# Substitutions in a minibinder against a formylmethanofuran dehydrogenase subunit E domain

The target is a formylmethanofuran dehydrogenase subunit E domain-containing protein, or possibly one domain of it.

Target sequence: MHDTITVCENGRPLTFSFEAIMAYHGGGFPGGVVHGLKAMQAAFPLLDDKLLERREISILTAFTGPGGRDALEMVTRGLTENRLAVFRPLGGKDVITDPPGPYLFRFAYRGKTAEAVIKPGHVLEEFIRLGGKKDKSAEETARHEALKAEMAERLLPLAADEIYTARLID

The site consists of strands and neighbouring loops, with a short helical stretch. It offers hydrophobic side chains such as L60 and F87 alongside charged ones such as R106 and D170. The binder is a helical, 68-residue minibinder that meets this surface with its first and third helices.

Starting binder: MKLTDMELQLQIGKFAQIAERYPGTPKAKQALPEIVSYFQQLSPKRKKEQRASLKQLAKDVIVTVTGL

Folding the sequences together gives this model.
């Protein structure tokens, strides 16, 4: 399924859906939730043939948005357990940048590190432009909110490898 | 104990967040030496990949801690 991810806790499988992550997140940043979910879906299979132990995953990301943070936290507990850090400059010049930052995620597990980087074309230029504008009008603010929802609706049904390129690094 | 590149990058990220969150404080002033120390321990490949980004971060941290 394109909208779930399954990990383990002490060998017991746990499945998290987009809907469950959104209930935890509360609202406001559904695009970021999708990006966190898709980055994990793309990268986790590279780290082990079996389901990953959720509390053994460390995360370094350039992405600063609260939706992605909440998706990563719900699945891995990495923020609560100090296994997640955000480093905006992590991405190179070619990684798409907007506020909330470059769409790049690194996941480390048992001596392997997988990096997921967004493919071009998934983040609309209008979304980036509005996100970077300091003094938005009421109409621009409403448009930006609509674009957040639009991005989540458009990307959620896609397979993760349509959105993110993942590779082992080091 | 020798840290992996990922462990080093996690420490760099944590101190970068401190510098951004607490501008102008002693914690922010201490963040730059920690970032530099962990950066120097990275493998040559990671140093090459991240040099420009860390140079910009160092400038931003200096501005943050001095208020200039």

The structures and effects on binding described here all come from computation rather than experiment. Each round modifies the reference, meaning the best binder so far, and is compared with it.

## Round 1: L to G at position 10, A to S at position 16

Problem: Would you keep or drop the variant with both substitutions?

Solution: Either way, predicted binding hardly shifts, so the reference stays. In the binder's first helix, L10 rests against target L60 and A16 against target F87. G10 only grazes target L60 and A85, S16 has no lasting partner, and binder Q17 leaves target V86. The contacts do not explain why these losses cost so little.

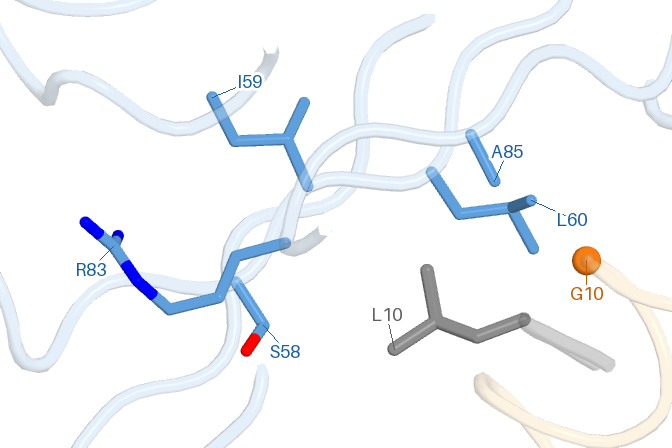
L to G at position 10, with the old side chain gray, the new residue orange, and target S58, I59, L60, R83 and A85 blue. Here and below, any dashes link polar atoms that lie close in one sampled model; the text follows the consensus of the predictions, so the two can differ.

## Round 2: L to W at position 54

Problem: Is tryptophan here likely to make the binder stickier?

Solution: No, binding is predicted to be unchanged, and the reference keeps L54. Neither side chain makes lasting contact from this third-helix position, so the larger ring apparently goes unused.

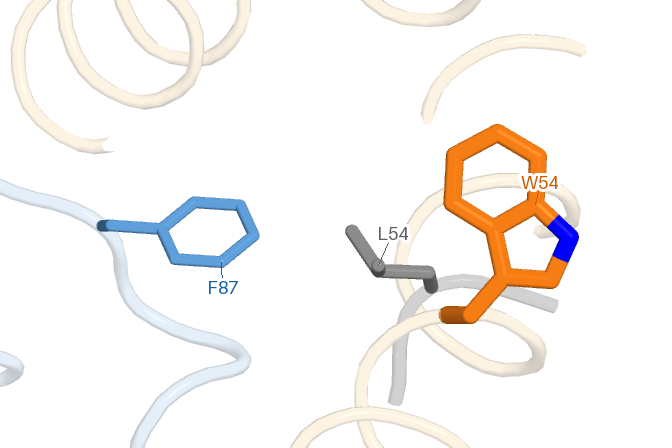
L to W at position 54, with target F87.

## Round 3: L to Y at position 10

Problem: Is the Y10 variant a weaker or stronger partner for the target?

Solution: Weaker, by prediction, so L10 stays. Leucine lies against target L60, whereas the tyrosine variant cannot be placed reliably. Since glycine is tolerated in round 1, the trouble may be excess bulk.

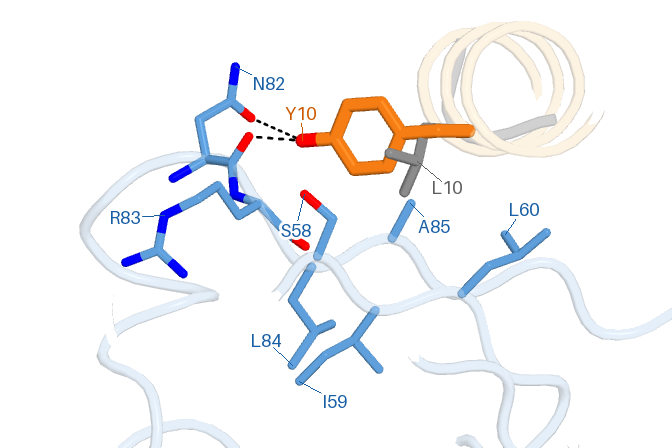
L to Y at position 10, with target residues including L60, R83, L84 and A85.

## Round 4: R to K at position 46

Problem: True or false: lysine here strengthens binding.

Solution: False; modelled binding weakens, and the substitution is dropped. R46, in the binder's third helix, touches target I169 and forms a salt bridge with target D170, despite the like charge of target R106 nearby. Lysine preserves the charge but leaves the binding arrangement uncertain, suggesting that side-chain shape matters here.

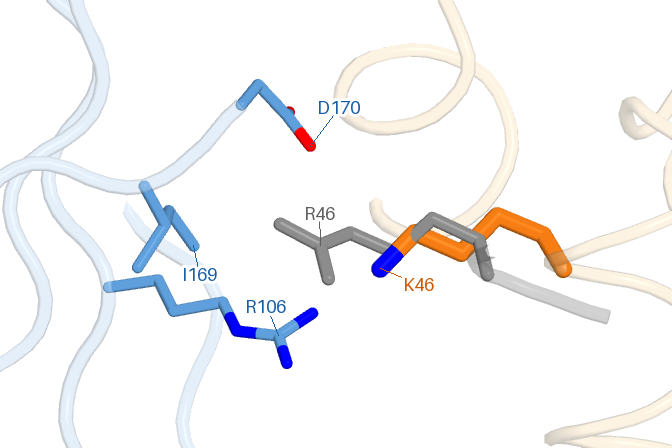
R to K at position 46, with target R106, I169 and D170.

## Round 5: M to S at position 6

Problem: How does serine here affect affinity?

Solution: It has no discernible effect on computed affinity, so M6 remains. This first-helix methionine covers target S58, I59, L60 and A108. Serine instead hydrogen-bonds to target T113 and D170, while binder Q17 gains contact with target A85. The new interactions may offset the lost packing.

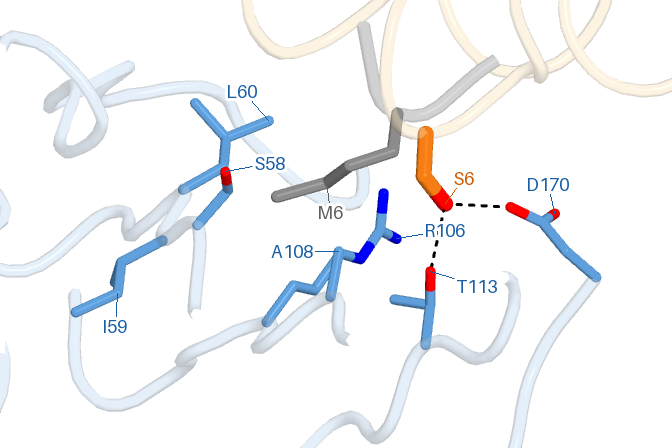
M to S at position 6, with target residues including L60, A108, T113 and D170.

## Round 6: M to N at position 6, S to V at position 53

Problem: Would you keep this pair or drop it?

Solution: Drop it; predicted binding suffers. The pair removes the methionine beside target L60 and the third-helix serine that hydrogen-bonds to the backbone of target P89. Valine has no hydroxyl for that bond, but no dependable complex emerges, and neither substitution can be blamed alone.

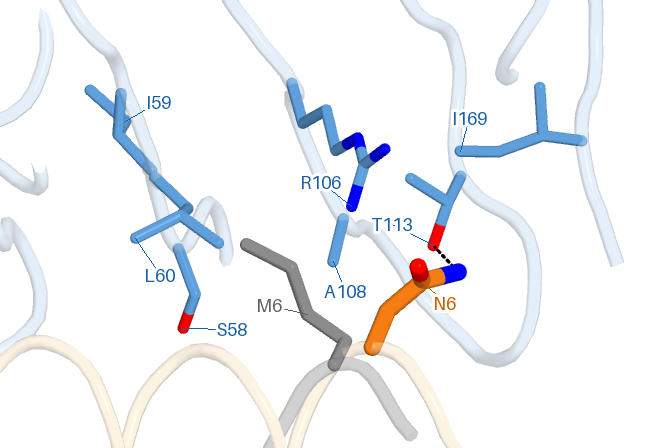
M to N at position 6, with target residues including S58, I59, L60 and A108.

## Round 7: Q to D at position 9

Problem: Is aspartate here likely to make the binder stickier?

Solution: No, it is expected to be less sticky, and Q9 stays. From the first helix, glutamine leans on target L60 and hydrogen-bonds to target R106. Aspartate could attract arginine, but may be too short or too charged to lie across the leucine. The variant's placement is uncertain.

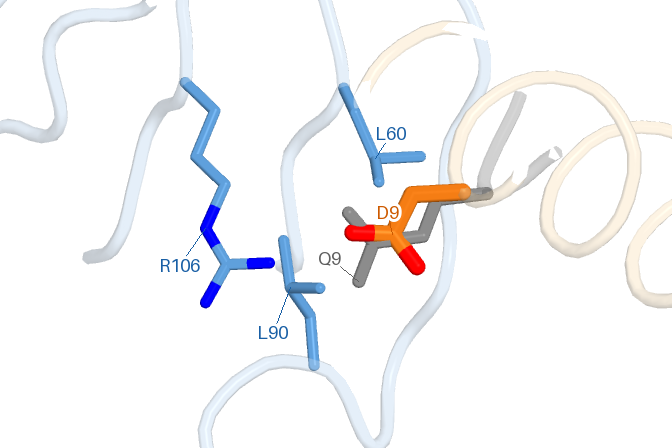
Q to D at position 9, with target L60, L90 and R106.

## Round 8: R to Y at position 46, S to L at position 53

Problem: Does this pair make a weaker or stronger partner?

Solution: A far stronger one in the prediction, and it becomes the reference. Binder Y46 replaces the salt bridge to target D170 with a hydrogen bond and packing, and removes a positive charge near target R106. Binder L53 trades serine's hydrogen bond for hydrophobic contact across target F87, P89 and L90. Binder Q17 leaves target V86. Less repulsion and more buried nonpolar surface could both help, but their shares cannot be separated.

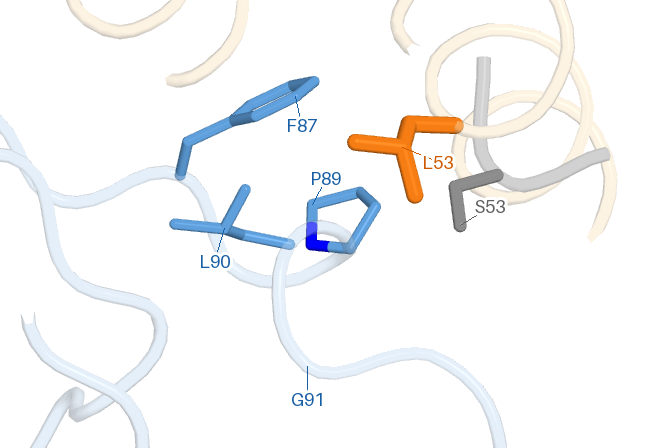
S to L at position 53, with target F87, P89, L90 and G91.

## Round 9: A to S at position 16

Problem: True or false: this substitution alone strengthens binding.

Solution: False; computed binding becomes much weaker, so the reference keeps A16. Alanine's methyl group meets target F87, while the serine variant finds no reliable placement. A hydroxyl may be costly beside that ring, but the neutral result in round 1 suggests that any penalty depends on the surrounding sequence.

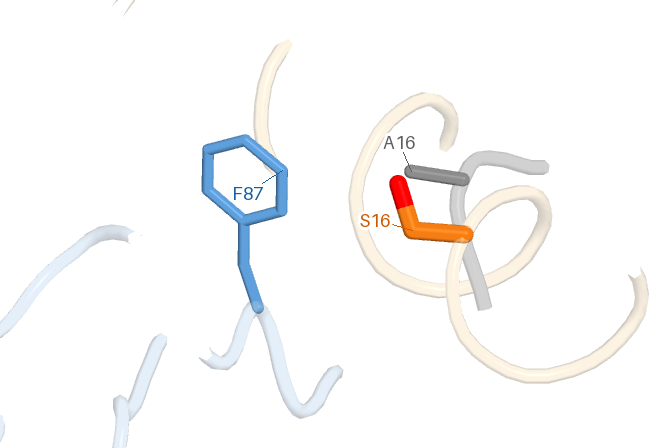
A to S at position 16, laid onto the earlier design's pose, with target F87.

## Round 10: D to E at position 60

Problem: What does glutamate here do to affinity?

Solution: Predicted affinity rises greatly, and E60 joins the reference. This third-helix residue switches its salt bridge from target R88 to target K93. Binder Q50 gains contact with target F87, while binder M6 and K14 lose theirs with target I59 and N82, respectively. Glutamate's extra reach may make pairing with the target's positive charges easier.

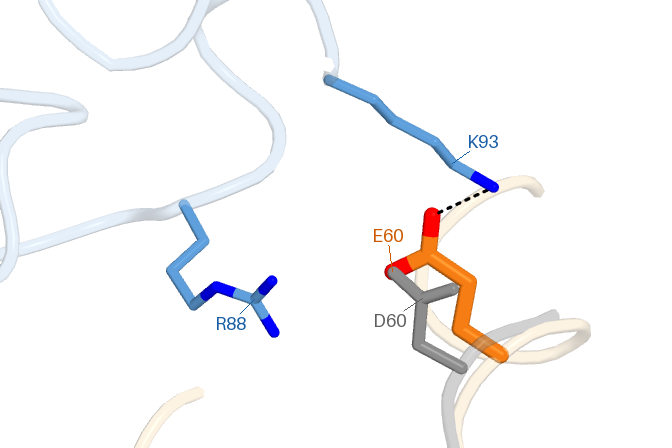
D to E at position 60, with target R88 and K93.

## Round 11: L to M at position 32

Problem: Would you keep or drop the M32 variant?

Solution: Keep it; modelled binding improves, making it the reference. Neither residue steadily touches the target from the second helix. Elsewhere, binder I12 gains contact with target F87, while binder M6, L53 and L57 lose contact with target R106, F87 and P89, respectively. The benefit may be indirect, as these shifts do not clearly explain it.

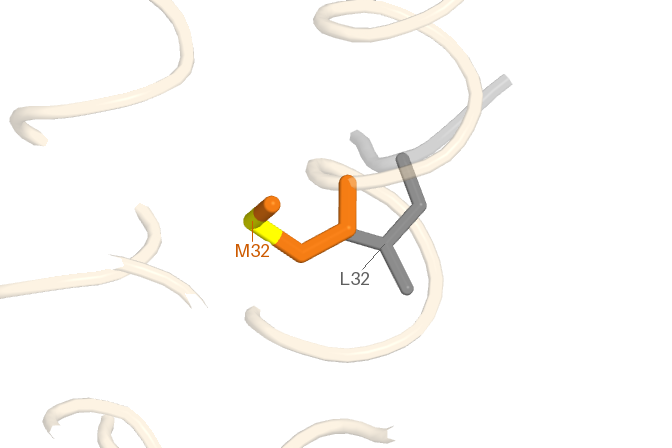
L to M at position 32, with no target residue close enough to be drawn.

## Round 12: E to D at position 20

Problem: Is aspartate here likely to make the binder stickier?

Solution: No, it is predicted to be far less sticky, and E20 stays. This first-helix glutamate both lies along target R88 and forms a salt bridge with it. Aspartate keeps only the bridge, although binder L53 regains target F87. Length appears to matter as well as charge.

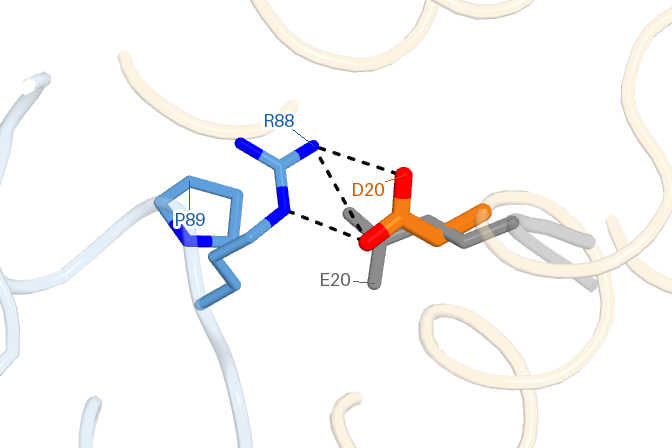
E to D at position 20, with target R88 and P89.

## Round 13: E to V at position 20

Problem: Is the V20 variant a weaker or stronger partner?

Solution: Much weaker, as computed, so it is set aside. Short, uncharged valine loses both interactions with target R88, and binder L54 leaves target F87. New contacts from binder M6 and L53 to target I59 and F87 apparently cannot compensate.

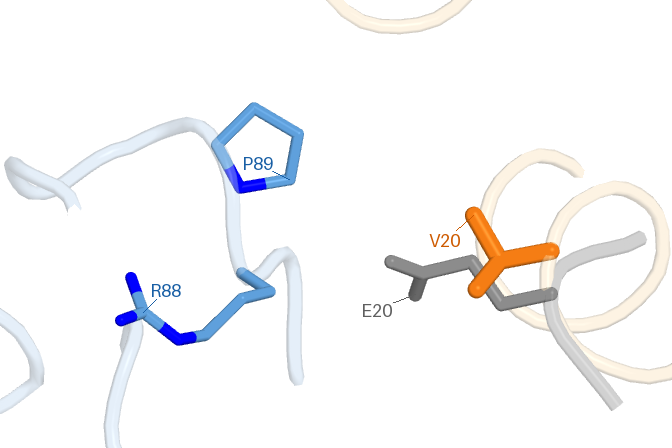
E to V at position 20, with target R88 and P89.

## Round 14: E to G at position 20, E to Q at position 49

Problem: True or false: this pair strengthens binding.

Solution: False; predicted binding falls sharply, and the reference stands. The pair removes the charges behind two salt bridges, binder E20 to target R88 and third-helix E49 to target R106. No trustworthy arrangement results. Since replacing E20 alone is already damaging, the cost of Q49 is unknown.

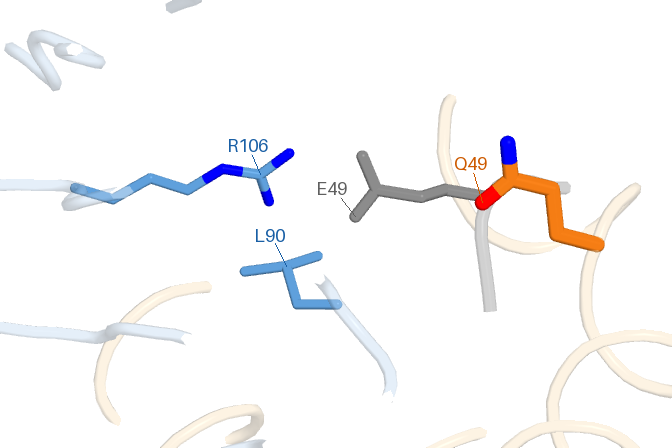
E to Q at position 49, laid onto the earlier design's pose, with target L90 and R106.

## Round 15: Q to E at position 9

Problem: How does glutamate here affect affinity?

Solution: Computed affinity drops steeply, so Q9 stays, with its contacts to target L60 and R106. Glutamate matches glutamine's length, yet the variant cannot be confidently positioned. Together with round 7, this suggests that a neutral amide suits the spot better than a carboxylate, which is costly to shield from water.

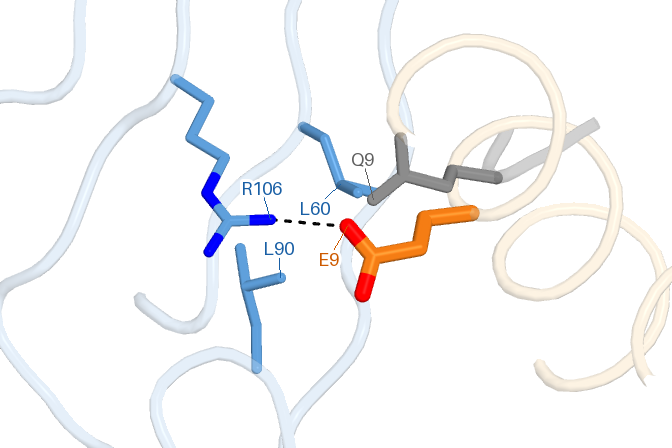
Q to E at position 9, with target L60, L90 and R106.

## Round 16: A to S at position 16, P to E at position 33

Problem: Would you keep or drop this double substitution?

Solution: Keep it; predicted binding improves, and both enter the reference. Binder S16 rests on target F87 as alanine does, and neither residue at position 33 has a steady target partner. Replacing proline may stabilize the second helix, but that substitution is never tested alone, and the reference has changed since round 9. The contacts leave the gain unexplained.

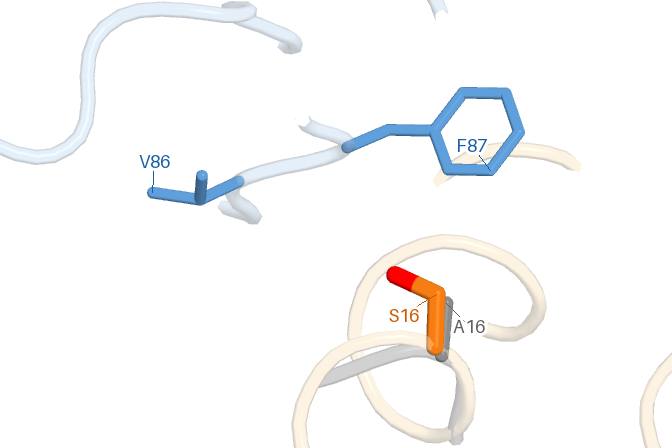
A to S at position 16, with target V86 and F87.

## Round 17: L to I at position 54

Problem: Is isoleucine here likely to make the binder stickier?

Solution: No, expected binding is about the same, and L54 stays. Leucine now sits against target F87, which the differently branched isoleucine only brushes. In possible compensation, binder L53 reaches that ring and binder S16 hydrogen-bonds to the backbone of target V86.

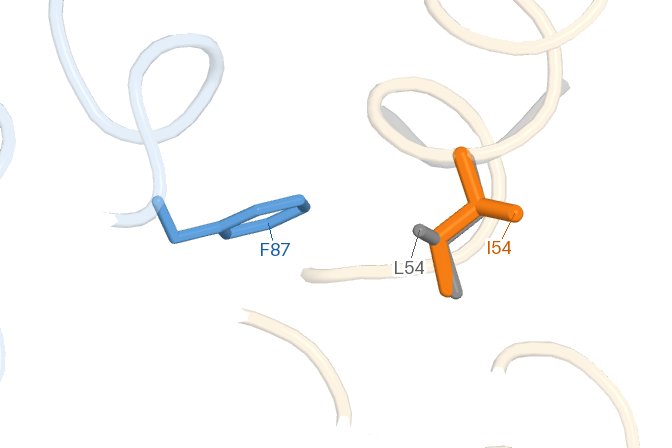
L to I at position 54, with target F87.

## What the target wants from a binder

The best design overall comes from round 16 and is predicted to bind far better than the start, with a confidently modelled interface. Its new residues are S16, M32, E33, Y46, L53 and E60.

Final binder: MKLTDMELQLQIGKFSQIAERYPGTPKAKQAMEEIVSYFQQLSPKYKKEQRALLKQLAKEVIVTVTGL

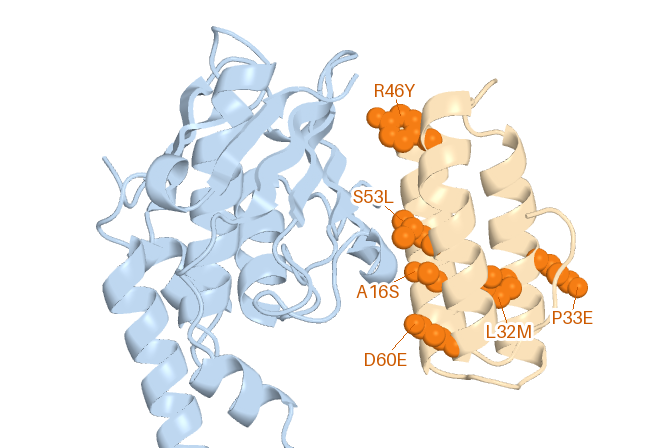
The final complex, with the target pale blue, the binder pale orange, and side chains that differ from the start as orange spheres.

The predictions favor a largely hydrophobic contact surface. Binder M6 covers target S58, L60 and A108, and binder L10 lies along target R83 to A85. Binder I12, S16, Q50 and L54 surround target F87, while binder L53 and L57 meet target P89.

Around that surface, they favor closely matched polar partners. The clearest preferences are neutral glutamine at binder position 9, facing target R106, and glutamate over aspartate at positions 20 and 60, both of which pair with target R88 in the final model. Binder E49 bridges to target R106, while binder Y46 and K45 hydrogen-bond to target D170 and the backbone of target I169.

In the binder, the predictions disfavor acids at position 9, tyrosine at 10, shorter side chains at 20 and lysine at 46. Y46 and L53 are supported only as a pair, as are S16 and E33, and serine at 16 depends strongly on context. The gain with M32 suggests that positions away from the interface also deserve attention.